How can a small protein grip a surface where greasy side chains lie among charged ones? The site on the CATRA-Associated Small Protein domain-containing protein from Streptomyces poses this problem: a binder has to cover methionine, tyrosine and isoleucine while leaving nearby acids and arginines with either water or a partner.

Target sequence: MAAEVLGDIPAWRLKQENWNAVGHGLEAMRRALAAGDAAGLRRAVADVEMAGPYRIVGLEDADLLPLPKECRERINELVHVLNSADPTDRAGGWTTPSGDSASSGAAG

Starting minibinder, 70 residues: SLIRELYEKFKEYLDEEDFEEVFSMVRDEGGSFREVANYIEELLREKGASDSTIRKFIKAFKPVYKEILQ

A model of the two together, with the target as the first chain:
């Protein structure tokens, strides 16, 4: 699921070339979402995971870097898009009226 | 034949039942690459595989995973 990998990426530590691959995968996710291309989205998610860290690791590399600013911005945009398309977790505060809850009552 | 090449290269460590379980995780259960790779790592370590061997398996498995996703 795209939302799960997007939540994990900010904690990743990767070489620059792996971050480049992540950035390309995030762009591919955005394009797939804009086109309604579910299969393309699934492939882009897999590409990002394959560029990410593995537990099998041997990541003894020095030079691991935190999340680049450009990738953070792309992740934020993608999360926003997914939250807007997926009504389930917009919970920001109580307000979602799924219907009209309530809110109406309480807030006026 | 990517699947056959993977089997032939790593059959010293995993039998056909192990491979069937891995492929079922991708094909039938929708396992993410990370979930399936974690399972593979654990299985190969139990069989005595080195980190280098595990990394080679995962590298060869990437194109197989993407093909099964189709």
């Amino acid at each position: 699921m795209a939302a799960e990998v997007l939540g994990d990426i900010p904690a990743w530590r990767l070489k620059q070339e792996n971050w480049n691959a992540v950035g390309h995968g995030l762009e591919a996710m955005r394009r797939a979402l804009a086109a309604g291309d579910a299969a393309g989205l699934r492939r882009a998610v897999a590409d990002v995971e394959m560029a990410g860290p593995y537990r099998i690791v041997g990541l003894e590399d020095a030079d691991l870097l935190p999340l680049p600013k450009e990738c953070r911005e792309r992740i934020n945009e993608l999360v926003h898009v997914l939250n807007s398309a997926d009504p389930t977790d917009r919970a920001g505060g109580w307000t979602t009226p799924s219907g009209d809850s309530a809110s109406s009552g309480a807030a006026g | 034949s990517l699947i056959r090449e993977l089997y032939e290269k790593f059959k010293e460590y995993l039998d056909e039942e192990d491979f069937e379980e891995v492929f079922s995780m991708v094909r039938d259960e929708g396992g993410s690459f990370r979930e399936v790779a974690n399972y593979i790592e654990e299985l190969l370590r139990e069989k005595g595989a080195s980190d280098s061997t595990i990394r080679k398996f995962i590298k060869a498995f990437k194109p197989v995973y993407k093909e099964i996703l189709q």

Every structure and binding effect here comes from computation, not measurement. Each round alters the parent sequence, meaning the best design so far.

What happens when the starting binder takes R45A and K62R?

Prediction: The calculation strongly disfavors the pair. Binder Lys62 lies against target Met50 and hydrogen-bonds to its backbone, while binder Arg45 only grazes target Ile56. The variant has no reliable modelled placement, although position 62 keeps its charge.

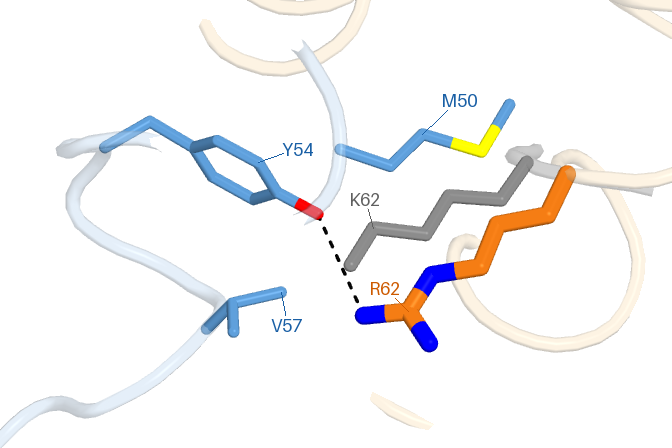
K62R beside target Met50, Tyr54 and Val57, with the old side chain gray, the new one orange and target residues blue. Throughout, dashed lines are the polar contacts of just the one model drawn; the text follows the consensus of the predictions, so the two can differ.

How do E5A, V26I and Q70N fare?

Prediction: They are favored and enter the parent sequence. Unlike valine, Ile26 in binder helix 2 makes a backbone hydrogen bond with target Arg42, and binder Gly31 gains one too. Binder Asn70 brushes target Arg43, while position 5 stays out of contact. Securing Arg42 may explain the gain.

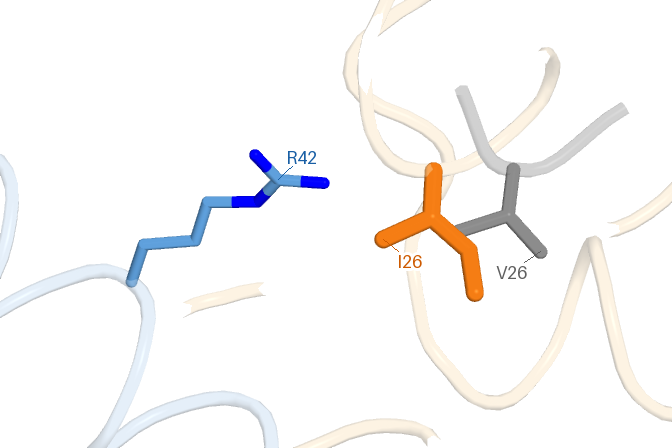
V26I with target Arg42.

What do F33Y, R34K and A37F do in binder helix 3?

Prediction: This set is disfavored. Binder Tyr33 adds contact with target Ala46, but Lys34 loses arginine's salt bridges to target Asp8 and Glu49, and position 37 loses a backbone hydrogen bond to target Tyr54. Lysine's single amino group may be unable to span two acids as arginine's broad guanidinium does.

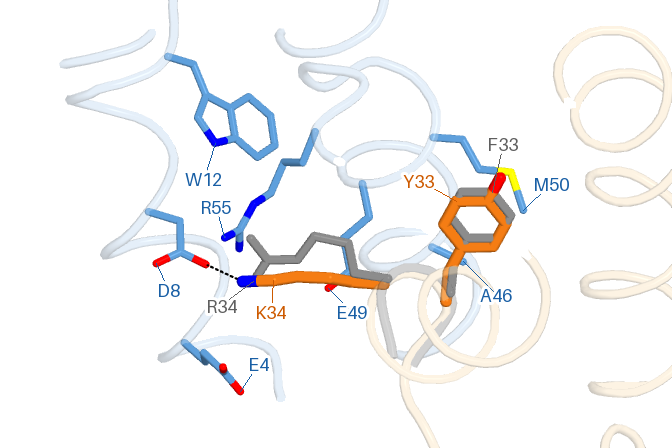
R34K and F33Y near target Asp8, Ala46, Glu49 and Met50.

Suppose the replacements are R34L, E41H and L69E?

Prediction: They are strongly disfavored, and no dependable complex emerges. Leucine cannot form binder Arg34's salt bridges. Also replaced are binder Glu41, which bonds to target Tyr54 and Arg55, and binder Leu69, which rests against target Arg42 and Arg43. Any of these changes could contribute.

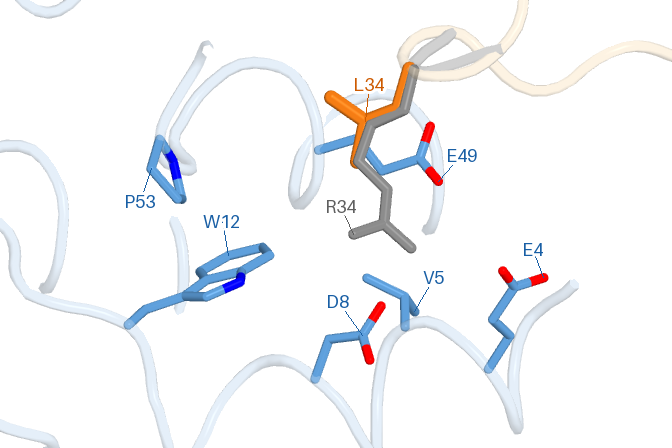
R34L overlaid on the parent's pose, near target Asp8, Trp12 and Glu49.

What about S32H, R34Y and E41L?

Prediction: The calculation heavily disfavors this variant and cannot place it with confidence. Ser32, in a binder loop, hardly meets the target, so the likelier cost is removing the charges with which binder Arg34 and Glu41 form salt bridges.

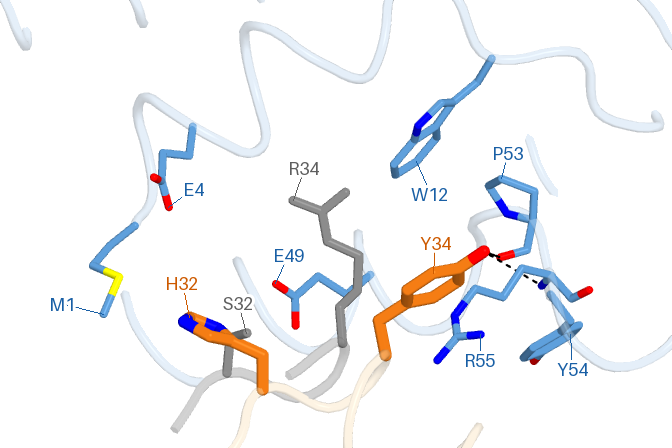
R34Y and S32H near target Met1, Glu4, Trp12 and Glu49.

How does the binder respond to E41N, R45E and I54A?

Prediction: The result is strongly disfavored. Binder Asn41 still touches target Ile56 but loses the bonds to target Tyr54 and Arg55. In binder helix 4, Ala54 no longer reaches Ile56, presumably being too short, and position 45 loses its light touch there. Binder Arg34's bridge to target Glu49 also disappears.

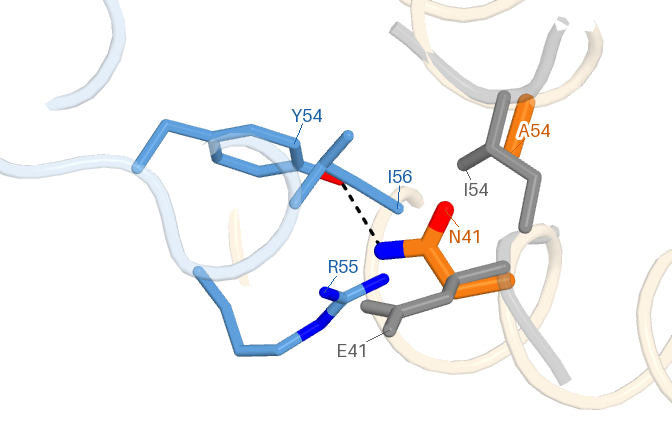
E41N and I54A with target Tyr54, Arg55 and Ile56.

What follows from Y7K and L69I?

Prediction: Favored by the calculation, both join the parent sequence. Binder position 7 has no lasting target contact before or after, and Ile69 meets target Arg42 and Arg43 as leucine does. The contacts do not explain the improvement.

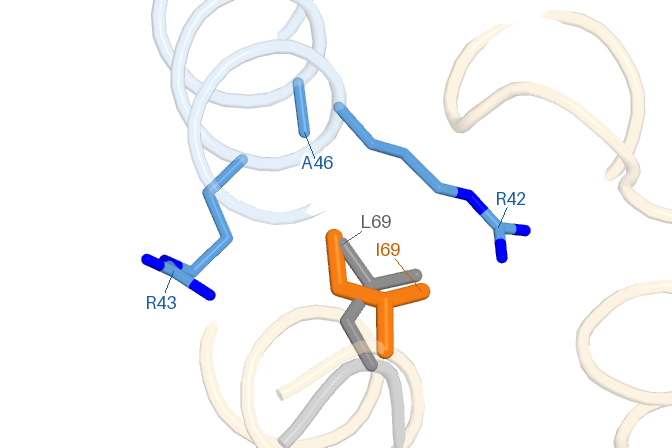
L69I beside target Arg42, Arg43 and Ala46.

Where do G31V, E41I and Y65F lead?

Prediction: This round is strongly disfavored. Binder Val31 loses the backbone hydrogen bond to target Arg42, perhaps because the loop needs glycine's flexibility. Binder Ile41 leaves target Ile56 and only skims Tyr54. Binder Phe65 keeps tyrosine's contacts with target Ala46 and Met50.

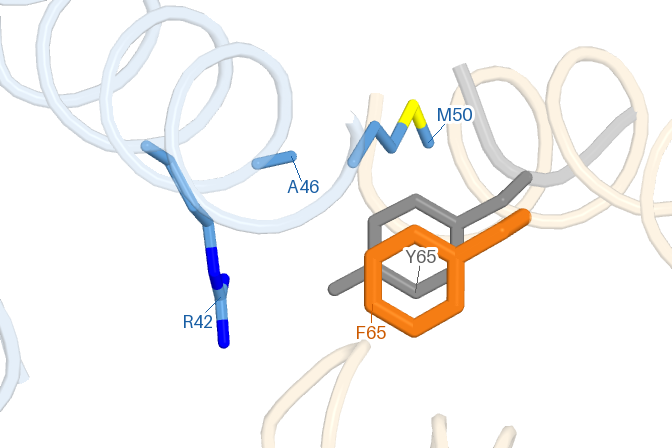
Y65F with target Arg42, Ala46 and Met50.

What is the effect of R34H, N38W and Y65D?

Prediction: The combination is heavily disfavored, with no trustworthy bound arrangement. Histidine lacks the reach and dependable charge of binder Arg34, and Trp38 adds bulk near target Arg55. Binder Asp65 puts a charge where a ring covers target Ala46 and Met50, probably a poor match for that nonpolar patch.

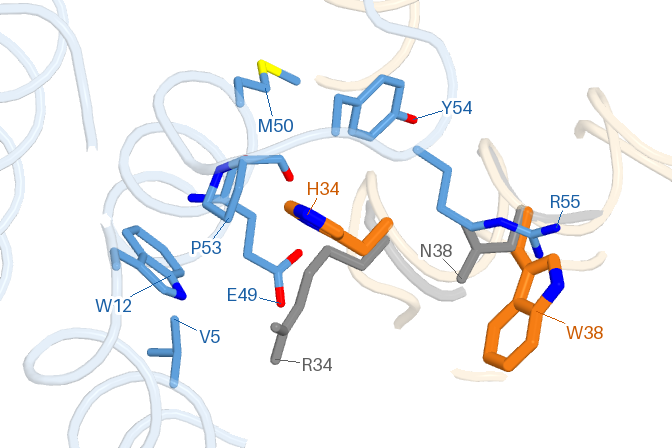
R34H and N38W overlaid on the parent's pose, near target Trp12, Glu49 and Arg55.

How do K62I, K66Q and I69M affect binder helix 4?

Prediction: The calculation strongly disfavors them and leaves the placement uncertain. Both binder lysines lie along target Met50, with Lys62 bonding to its backbone and Lys66 pairing with target Asp47. Losing their charged tips may matter, though the effect of binder Met69 cannot be separated.

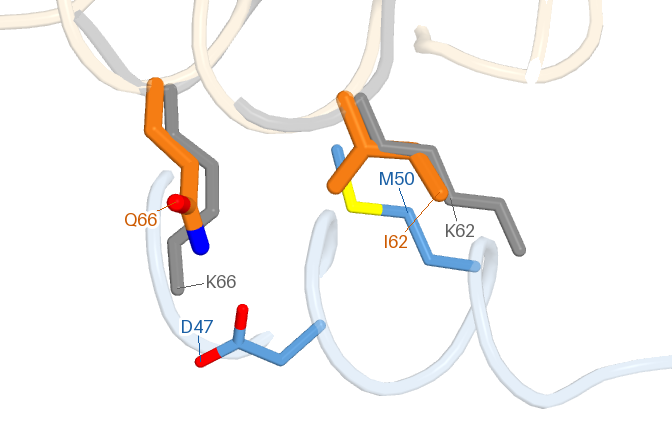
K66Q and K62I overlaid on the parent's pose, with target Asp47 and Met50.

What if the same helix takes I54M, Y65F and I69V?

Prediction: These are strongly disfavored too. Binder Met54 and Phe65 keep their positions' contacts, while the smaller Val69 holds target Arg42 but loses Arg43. That alone hardly explains so large a drop. Y65F recurs from an earlier disfavored set, so the hydroxyl may matter.

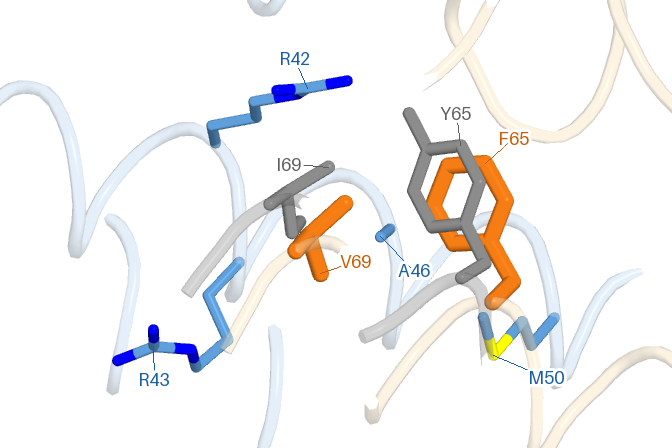
Y65F and I69V with target Arg42, Arg43, Ala46 and Met50.

How do G30Q, R55T and K62Y compare with the parent sequence?

Prediction: They are disfavored by a wide margin. The binder shifts, its Tyr62 bonding to target Asp47 instead of the Met50 backbone, and its Thr55 losing target Ile56 and Gly58. Binder Glu29 and Ser32 gain bonds to target Arg42 and Glu49, respectively, but these apparently cannot offset losing both bridges from binder Arg34 and the bond from Gly31.

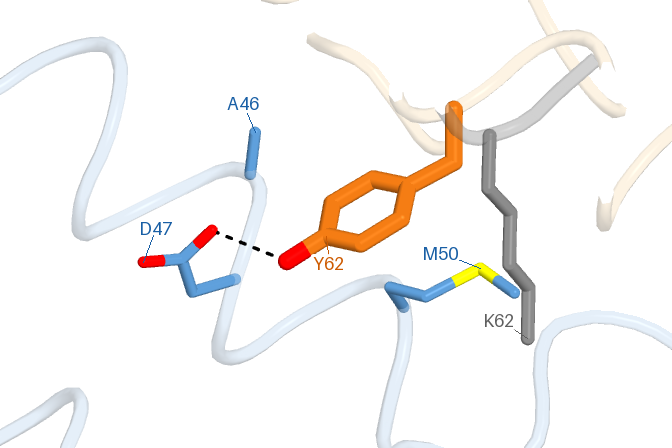
K62Y near target Ala46, Asp47 and Met50.

What do I69E and N70Y do at the binder's tail?

Prediction: The pair is strongly disfavored, and no convincing complex forms in the model. Glutamate might seem suited to target Arg42 and Arg43, yet both variants carrying binder Glu69 fare badly. Arginine also has a hydrocarbon stem, which may prefer a nonpolar neighbor, although neither round isolates this replacement.

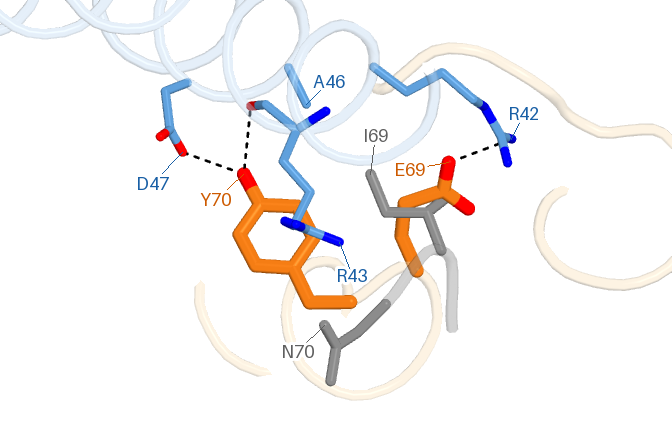
I69E and N70Y beside target Arg42, Arg43, Ala46 and Asp47.

What comes of A37F, E41D and Y65H?

Prediction: The calculation sharply disfavors the set and finds no secure placement. Binder Phe37 may crowd target Tyr54, Asp41 has less reach toward target Ile56, and His65 offers target Ala46 and Met50 a smaller, more polar ring.

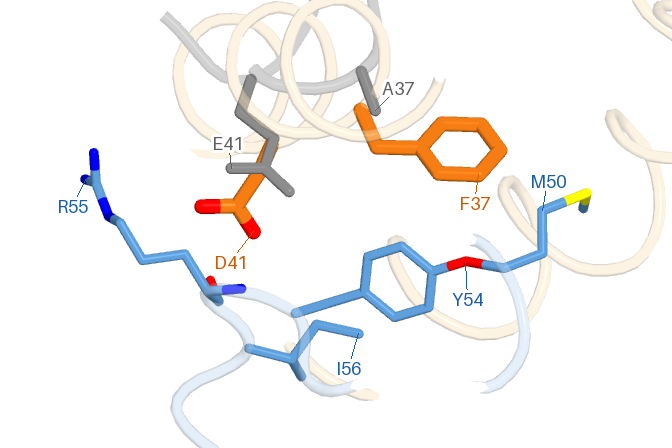
E41D and A37F near target Met50, Tyr54, Arg55 and Ile56.

How do A37L, I40A and I54M fare together?

Prediction: The calculation favors them, making this the parent sequence. Binder Leu37 presents a larger side chain to target Tyr54, Met54 retains target Ile56, and position 40 stays out of contact. Binder Lys62 now lies against Tyr54 and hydrogen-bonds to it instead of the target Met50 backbone. A snugger fit around that tyrosine is plausible, but no single replacement can be credited.

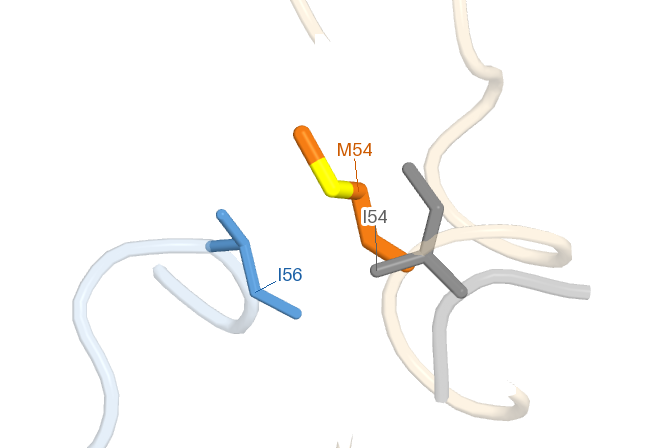
I54M with target Ile56.

What happens with G30D and A60D?

Prediction: This pair is disfavored. Binder Asp30 loses glycine's faint contacts with target Met1 and Arg42, and neighboring Gly31 loses its bond to Arg42. Binder Glu29 and Ser32 gain contacts, suggesting a rearranged loop, while position 60 touches the target in neither design.

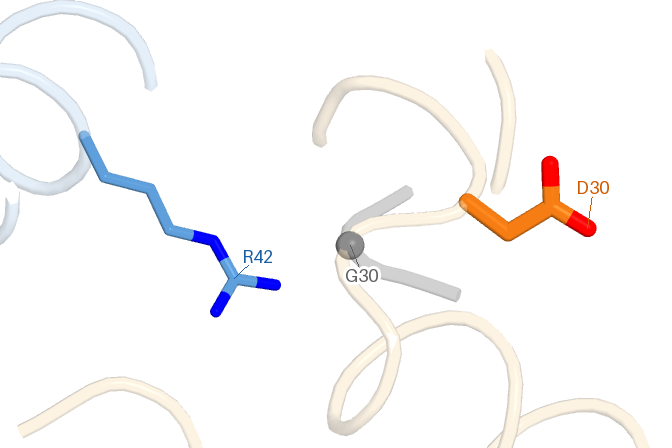
G30D with target Arg42.

The best design overall carries E5A, Y7K, V26I, A37L, I40A, I54M, L69I and Q70N. The calculation strongly favors it over the start and predicts its interface with confidence.

Final sequence: SLIRALKEKFKEYLDEEDFEEVFSMIRDEGGSFREVLNYAEELLREKGASDSTMRKFIKAFKPVYKEIIN

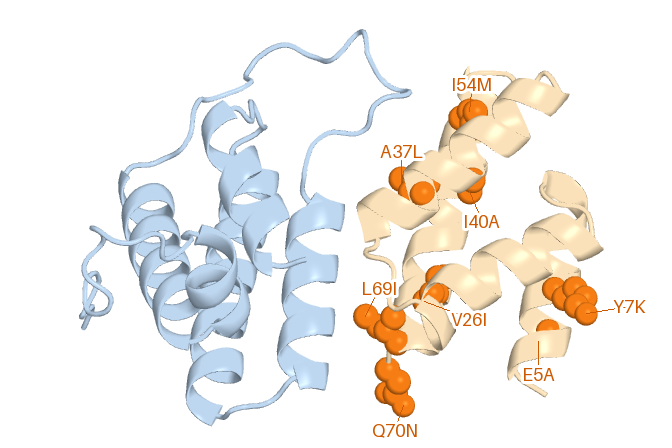
The whole final complex, with the target pale blue, the binder pale orange and side chains that differ from the start as orange spheres.

What, then, does this target want? Because replacements come in groups, preferences at single positions are inferences. For the nonpolar center, the predictions favor binder Phe33 and Tyr65 over target Ala46 and Met50, aliphatic Leu37 and Ile58 against target Tyr54, and methionine or isoleucine at binder position 54, together with Glu41, against target Ile56.

Around that center, they favor long, positive side chains: binder Arg34 for target Asp8 and Glu49, Lys62 for target Met50 and Tyr54, and Lys66 for target Asp47. Target Arg42 is best met by backbone hydrogen bonds from binder Ile26 and Gly31, with the branched, nonpolar Ile69 against both it and target Arg43.

The predictions argue against combinations that replace binder Arg34, Glu41, Lys62 or Tyr65, even with close relatives, or that give side chains to loop glycines 30 and 31, put phenylalanine at 37, or place an acid at 69.